Researcher: The target is a chorismate mutase domain-containing protein from unclassified Candidatus Peregrinibacteria: MMIDDLRGQIDVLDKKILSLLKERFVIAQQIGDLKKGNDLPVVDEDREALILKKLAEVSIKEGLNPDFVCSVYELIFKESRRLQC

The starting binder is an antibody Fv, with heavy (HC) and light (LC) variable domains: VH: QVQLVQSGAEVKKPGSSVKVSCKASGGDLYRQAIGWVRQAPGQGLEWVGSVSAMIREQNYARKFQGRVTITADKSSNIAYMELTSLRFEDTAVYYCARIQVFTQSSRRGLFSEYLAVWGQGTTVTVSS VL: QSALTQPPSASGSPGQSVTISCTGTYNDVKDYNYVSWYQQHAGKVPKLMIFEVNKRASGVPDRFSGSKSGNTASLTVSGLQAEDEADYYCSSGGEKLYVTVFGGGTKLTVL

Predicted complex (target, then binder):
Amino acid sequence: MMIDDLRGQIDVLDKKILSLLKERFVIAQQIGDLKKGNDLPVVDEDREALILKKLAEVSIKEGLNPDFVCSVYELIFKESRRLQC
Amino acid sequence: QVQLVQSGAEVKKPGSSVKVSCKASGGDLYRQAIGWVRQAPGQGLEWVGSVSAMIREQNYARKFQGRVTITADKSSNIAYMELTSLRFEDTAVYYCARIQVFTQSSRRGLFSEYLAVWGQGTTVTVSS
Amino acid sequence: QSALTQPPSASGSPGQSVTISCTGTYNDVKDYNYVSWYQQHAGKVPKLMIFEVNKRASGVPDRFSGSKSGNTASLTVSGLQAEDEADYYCSSGGEKLYVTVFGGGTKLTVL
């Protein structure tokens, strides 16, 4: 298997990652609209902390660095908050 | 470079409490867990506990359970260790350190940790 | 759950090699798979020397090396120099994230 074949596989995976991220942001924006309609705060630190704790546990099981995965999700949370404003 | 700067030396009486601070500079304390390690005179390194502000988790060594509280404040970038009901045996240098985690993608369920960055230490003396 | 056992002392002459062992419990593989080593000179802050069993921290001379065989990790100091005289600690993670276990320490004397 040549390096170019592996790079092609990564390109496919990157497109899938971007697609899932877009879907996640669409749902985050829908949640934001519901929060505005119910006078609820945009930031839910308790919910975000619960998600990060679960992701740290799943990361270890999947052989991923939990500090890295949590850092990625913090960026995702930051963008989600921006979209909900 | 990330640096950890701790509060100054403390002299305390038995039965009192001490709260040691650990401020990160050049980095984000919120994103990485902080461990606390002590060393009594002439003794080895002893793990006290840890905190992760990001996942809101604290871990304490069994011998300190009930007497120690370890917290982190993301807004100030400061971690704290408070030890109550002080005894003469609690006389030690107390270090904070940033915990770095390693996993191998090919070895699911296995991880390791190391203390990459250490504070300068805070001497706590318990004396009557 | 686990203890890490180190010899209390080790010694060698300048230019020789010394190996310091760190043995975990027989039934706790996690405690010794990814061992780290710290050096502490008298009155100083501990310094990370080796992480992930055999990787040198930045600025650590290549005469410091780490290895693992079975339930025992080893720190080898070759070409001993006077400044290598210090206490050495091994460590590993515990049963869960953000838990650390230290060995009892080894005082290395350069004769």

Where is the site?

Modeller: It covers helical target residues from Glu45 to Glu62 and from Pro66 to Arg81, plus the connecting loop of Gly63, Leu64 and Asn65. Structures and mutation effects alike are inferred from computed models of the interface, not measured. Binder residues carry HC or LC, and numbering runs sequentially along each chain.

Researcher: The first candidate changes HC serine 112 to threonine in CDR-H3 and LC leucine 97 to glutamate in CDR-L3. What happens?

Modeller: The starting design has no reliable placement on the target, so neither original residue has assignable contacts. The pair ranks lower and is dropped. Its placement is also uncertain, and neither mutation can be blamed alone.

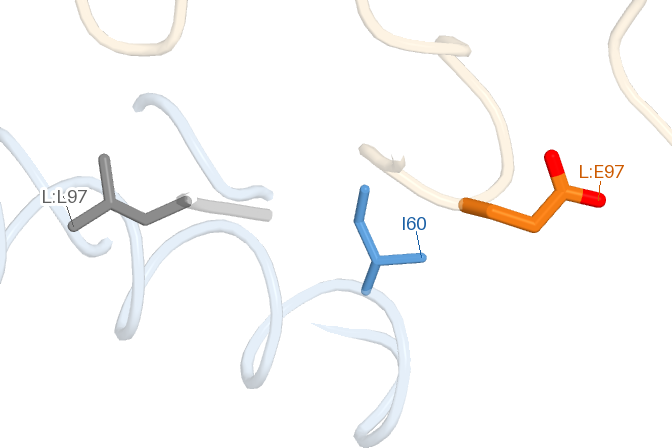
LC leucine 97 to glutamate near target Ile60, with the old binder overlaid on the new pose, the old side chain gray, the new one orange and the target blue. In every panel, a dashed line is a polar contact in that particular model; the text goes by what most predictions agree on, which may be fewer bonds.

Researcher: And LC tyrosine 98 to serine?

Modeller: This CDR-L3 tyrosine's partners are likewise unknown. Computed binding goes down, so the starting design remains the current lead. The complex is still too uncertain to show why.

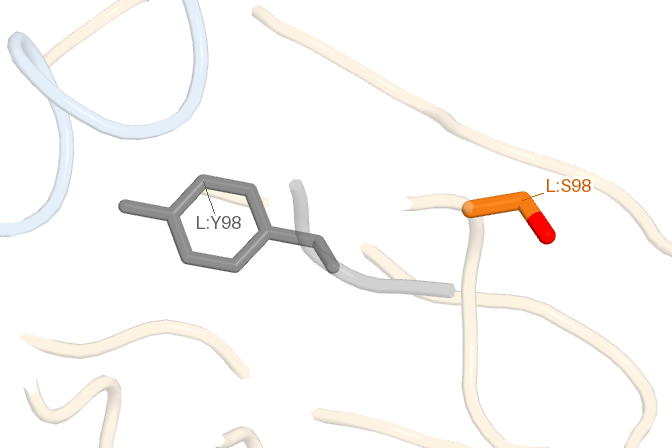
LC tyrosine 98 to serine, with the old binder overlaid on the new pose and no target residue close enough to draw.

Researcher: What about HC arginine 108 to proline, in CDR-H3?

Modeller: The arginine has no dependable contacts to describe. The mutation is predicted to improve binding, and this candidate becomes the current lead. The binder now has a credible placement, with HC Pro108 grazing target Ile60, Lys61, Glu62 and Gly63. Proline restricts the backbone and may hold CDR-H3 in a shape that fits this helix end.

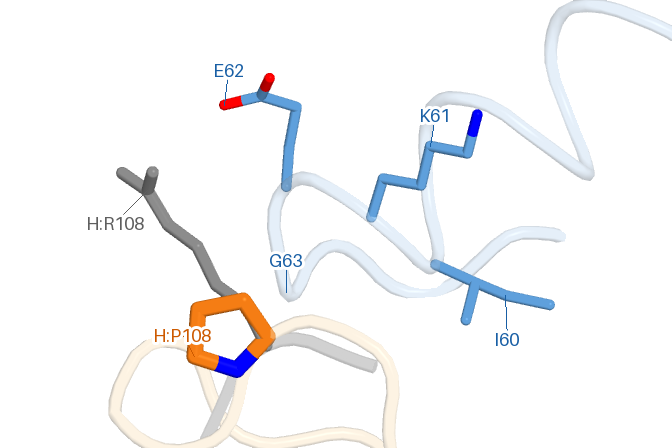
HC arginine 108 to proline beside target Ile60, Lys61, Glu62 and Gly63.

Researcher: How does LC asparagine 54 to serine fare?

Modeller: This CDR-L2 asparagine makes no consistent contact with the target. The mutation is predicted to be neutral and is not kept. Serine makes none either, which probably explains the result, although HC Pro108 now rests against target Glu62.

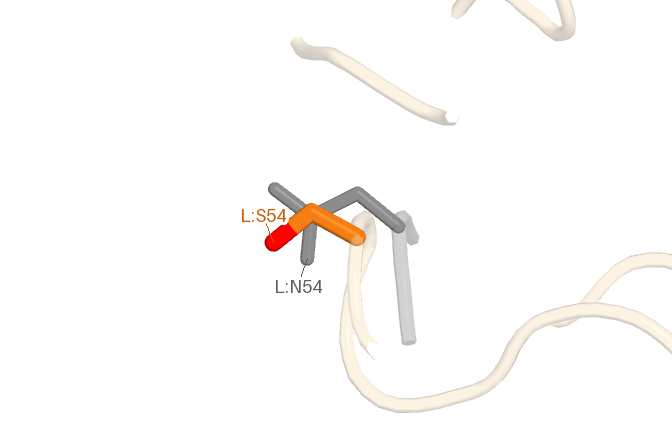
LC asparagine 54 to serine, with no target residue close enough to draw.

Researcher: What does HC phenylalanine 102 to tryptophan do?

Modeller: The phenylalanine, in CDR-H3, only brushes target Asn65. The candidate ranks about level with the current lead, which stays. Tryptophan makes the same faint contact, so the larger ring seems to find nothing more to grip. HC Thr103 loses its hydrogen bond to the target Leu64 backbone without evident cost.

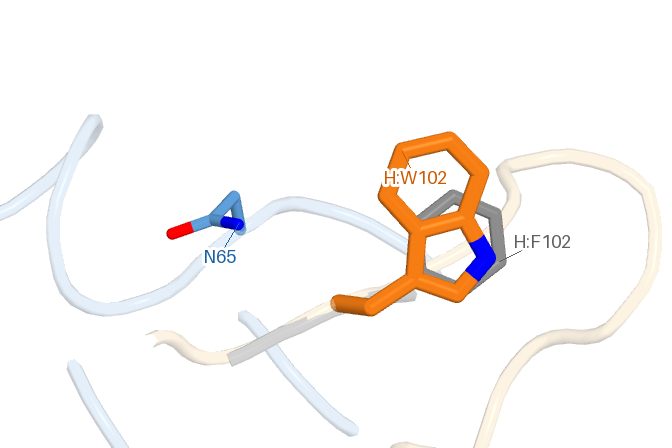
HC phenylalanine 102 to tryptophan beside target Asn65.

Researcher: And HC methionine 54 to arginine, in CDR-H2?

Modeller: The methionine lies against target Cys70 and Glu74. Computed binding goes up, and the mutation is carried forward. Arginine keeps that packing, adds a salt bridge to target Glu74, and hydrogen bonds to target Ser71 and the Asp67 backbone. A long side chain with a positive tip plausibly suits this acidic surface. That apparently outweighs losing HC Arg56's packing and salt bridge with target Glu45, and HC Thr103's bond to the target Leu64 backbone.

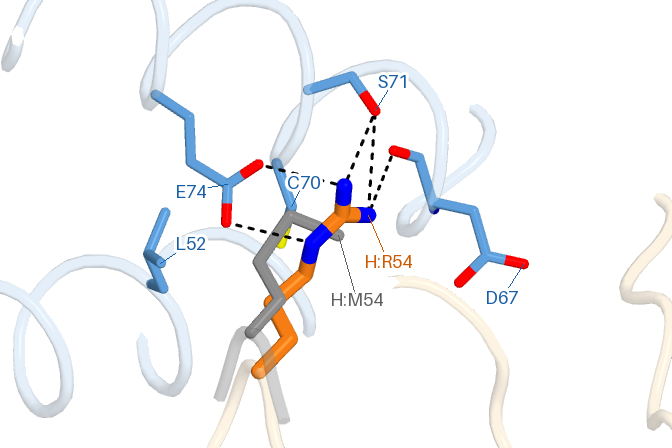
HC methionine 54 to arginine among target Leu52, Asp67, Cys70, Ser71 and Glu74.

Researcher: What comes of HC threonine 103 to glutamine together with LC leucine 97 to isoleucine?

Modeller: The CDR-H3 threonine sits against target Leu64 and Asn65 and hydrogen bonds to the Asn65 backbone, while the LC leucine contacts target Ile60 and Pro66. This candidate scores below the current lead and is discarded. Isoleucine keeps the leucine's partners. Glutamine extends its packing to target Gly63 but lacks the hydrogen bond, and HC Ser105 loses its backbone bond to Gly63. A disturbed fit along the target loop is a likely cause, though the mutations are not tested separately.

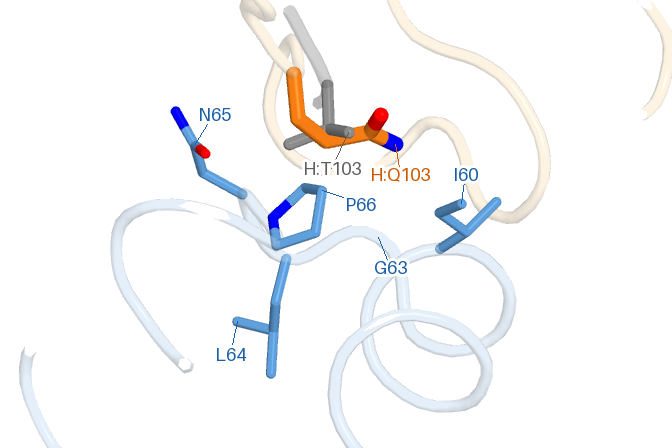
HC threonine 103 to glutamine with target Ile60, Gly63, Leu64, Asn65 and Pro66.

Researcher: What about its neighbour, HC glutamine 104 to asparagine?

Modeller: The glutamine just reaches target Gly63. Computed binding is essentially unchanged, so glutamine stays. Asparagine is equally peripheral, which suggests that this side chain contributes little. HC Thr103 regains its bond to the target Leu64 backbone.

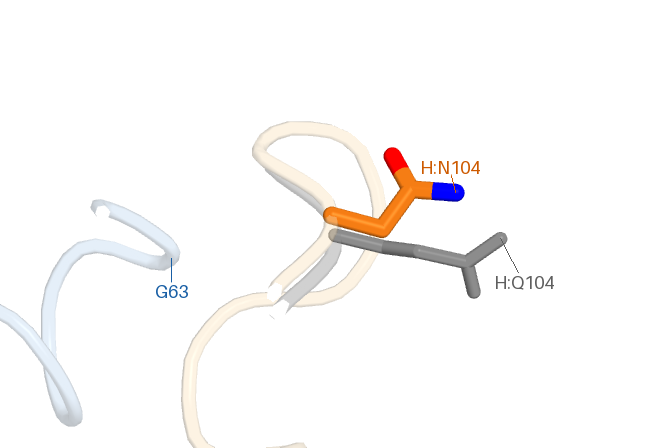
HC glutamine 104 to asparagine near target Gly63.

Researcher: And HC serine 105 to isoleucine?

Modeller: This CDR-H3 serine forms a backbone-to-backbone hydrogen bond with target Gly63. The mutation is predicted to be beneficial and joins the current lead. Isoleucine keeps that bond, and HC Thr103 recovers its bond to the target Leu64 backbone. The same recovery brings no gain in the previous candidate, so contacts alone do not explain this one. A side chain branched close to the backbone may help steady the loop.

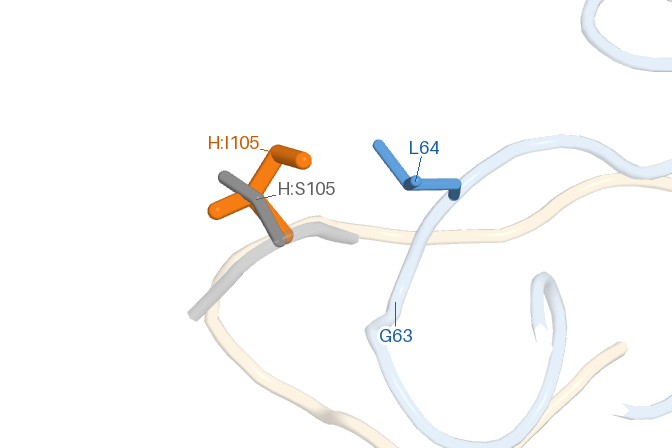
HC serine 105 to isoleucine beside target Gly63 and Leu64.

Researcher: Another candidate combines HC proline 108 to isoleucine with HC phenylalanine 111 to valine. How does it rank?

Modeller: Both sit in CDR-H3, the proline against target Glu62 and the phenylalanine against target Ile60. Together the mutations are predicted to impair binding, and neither is kept. HC Ile108 shifts to target Lys61, while HC Val111 still meets Ile60. The hydrogen bond from HC Ile105 to target Gly63 disappears, although HC Thr103 gains one to that backbone. Losing either the proline's rigidity or the aromatic ring's bulk could be responsible.

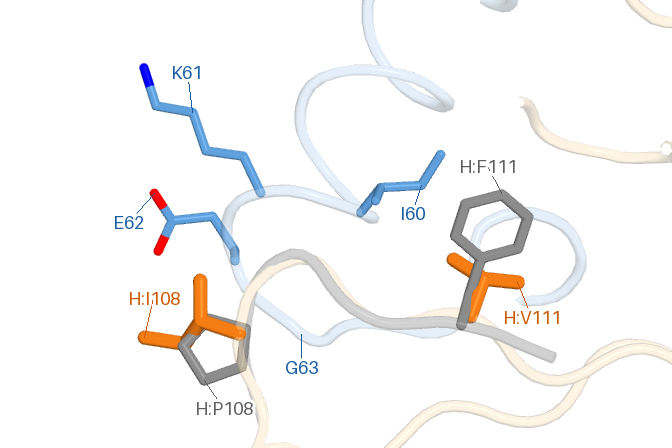
HC proline 108 to isoleucine and HC phenylalanine 111 to valine, with target Ile60 through Gly63.

Researcher: What happens with HC glutamate 57 to leucine?

Modeller: This CDR-H2 glutamate has only glancing contact with target Lys53. The candidate scores about the same as the current lead and is set aside. Leucine also skims Lys53. HC Arg31, Arg54 and Arg56 gain packing against target Glu74, Leu52 and Asp46 respectively, while HC Tyr30 loses its packing and hydrogen bond with Glu74. These shifts may cancel out.

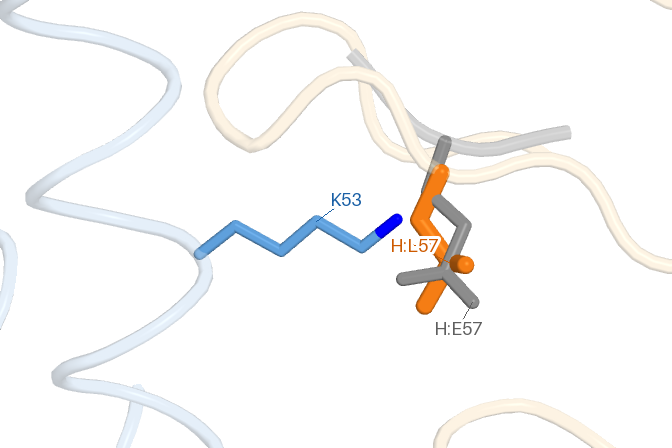
HC glutamate 57 to leucine near target Lys53.

Researcher: And HC isoleucine 105 to valine?

Modeller: The isoleucine holds target Gly63 through its backbone. This mutation is predicted to be neutral, and isoleucine stays. Valine preserves the bond. Both residues branch at the beta carbon and serine does not, which fits the idea that loop shape matters here.

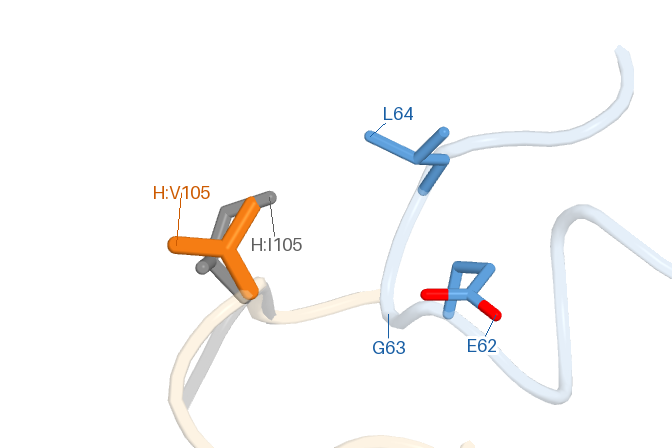
HC isoleucine 105 to valine beside target Glu62, Gly63 and Leu64.

Researcher: What about HC serine 52 to tyrosine with HC valine 101 to threonine?

Modeller: The serine, in CDR-H2, has no lasting target contact. The valine, in CDR-H3, rests on target Pro66 and hydrogen bonds through its backbone to target Asn65. The pair ranks higher and becomes the current lead. Threonine keeps the valine's contacts, and tyrosine lightly touches target Asp67 and Cys70.

HC Arg54 gains a salt bridge to target Glu48 and packing on Leu52, but loses its bond to the Asp67 backbone and approaches the like-charged Arg81. HC Tyr30 lets go of target Glu74. The tyrosine may nudge HC Arg54 into a more favorable position, but neither mutation can be credited alone.

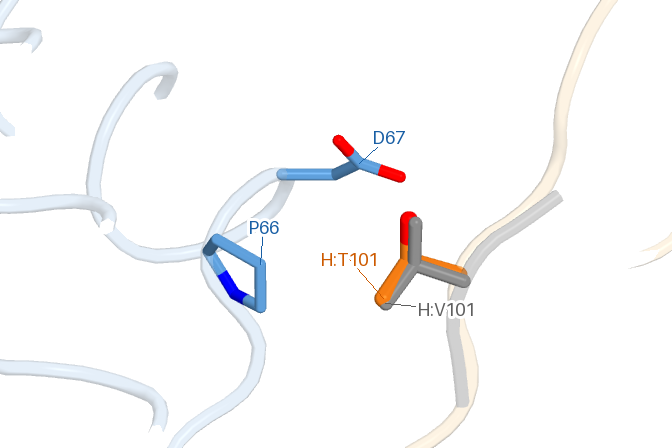
HC valine 101 to threonine beside target Pro66 and Asp67.

Researcher: How does HC glycine 109 to glutamate fare?

Modeller: The backbone of this CDR-H3 glycine hydrogen bonds to that of target Ile60. The mutation is predicted to be deleterious, so glycine stays. Glutamate makes no stable target contact, and HC Thr103 loses its bond to target Leu64, though HC Pro108 gains packing on target Gly63. The close backbone approach probably depends on glycine's small size or flexibility.

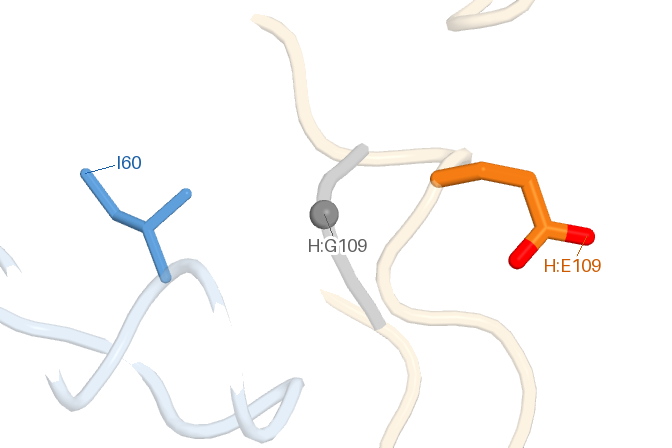
HC glycine 109 to glutamate near target Ile60.

Researcher: And HC arginine 56 to asparagine?

Modeller: This CDR-H2 arginine lies against target Asp46 and Ala49, forming a salt bridge with Asp46. Computed binding holds roughly steady, and the current lead is retained. Asparagine only grazes target Ala49 and Lys53. The salt bridge thus seems dispensable, perhaps because water competes for those charges.

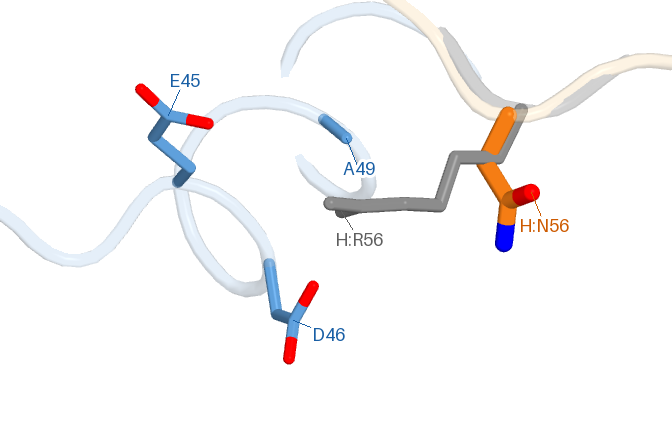
HC arginine 56 to asparagine with target Glu45, Asp46 and Ala49.

Researcher: Which design is best overall?

Modeller: It carries HC serine 52 to tyrosine, methionine 54 to arginine, valine 101 to threonine, serine 105 to isoleucine and arginine 108 to proline, with LC unchanged. It ranks far higher than the start, and its interface is confidently predicted. Its sequence is: VH: QVQLVQSGAEVKKPGSSVKVSCKASGGDLYRQAIGWVRQAPGQGLEWVGSVYARIREQNYARKFQGRVTITADKSSNIAYMELTSLRFEDTAVYYCARIQTFTQISRPGLFSEYLAVWGQGTTVTVSS VL: QSALTQPPSASGSPGQSVTISCTGTYNDVKDYNYVSWYQQHAGKVPKLMIFEVNKRASGVPDRFSGSKSGNTASLTVSGLQAEDEADYYCSSGGEKLYVTVFGGGTKLTVL

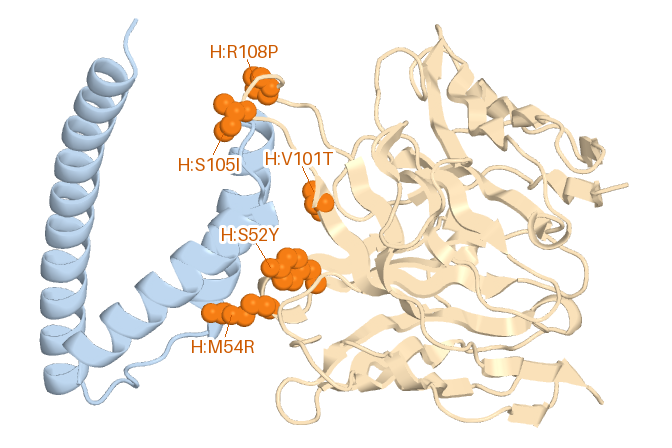
The whole final complex, with the target pale blue, the binder pale orange and side chains that differ from the start as orange spheres.

Researcher: So what does this target want from a binder?

Modeller: The predictions favor a CDR-H3 shaped to hydrogen bond with the target backbone between Ile60 and Asn65. That means proline at HC 108, glycine at HC 109, a beta-branched residue at HC 105 and probably threonine at HC 103. Nonpolar HC Phe111 and LC Leu97 cover target Ile60.

On the helices, they favor a long, positive side chain at HC 54, reaching target Glu48 and Glu74, with HC Tyr52 and Thr101 supported only as a pair. HC Arg31, Arg56, Glu57 and framework Lys74 form salt bridges with target Glu74, Asp46, Lys53 and Glu45 respectively, although HC 56 and 57 each tolerate a replacement.

They disfavor glutamate at HC 109 and combinations that break the backbone pairing of HC 105 with target Gly63. Serine at LC 98, and LC Glu97 together with HC Thr112, also rank lower in the starting design, for unclear reasons. Conservative mutations at the fringe, at HC 102, HC 104 or LC 54, offer no predicted gain.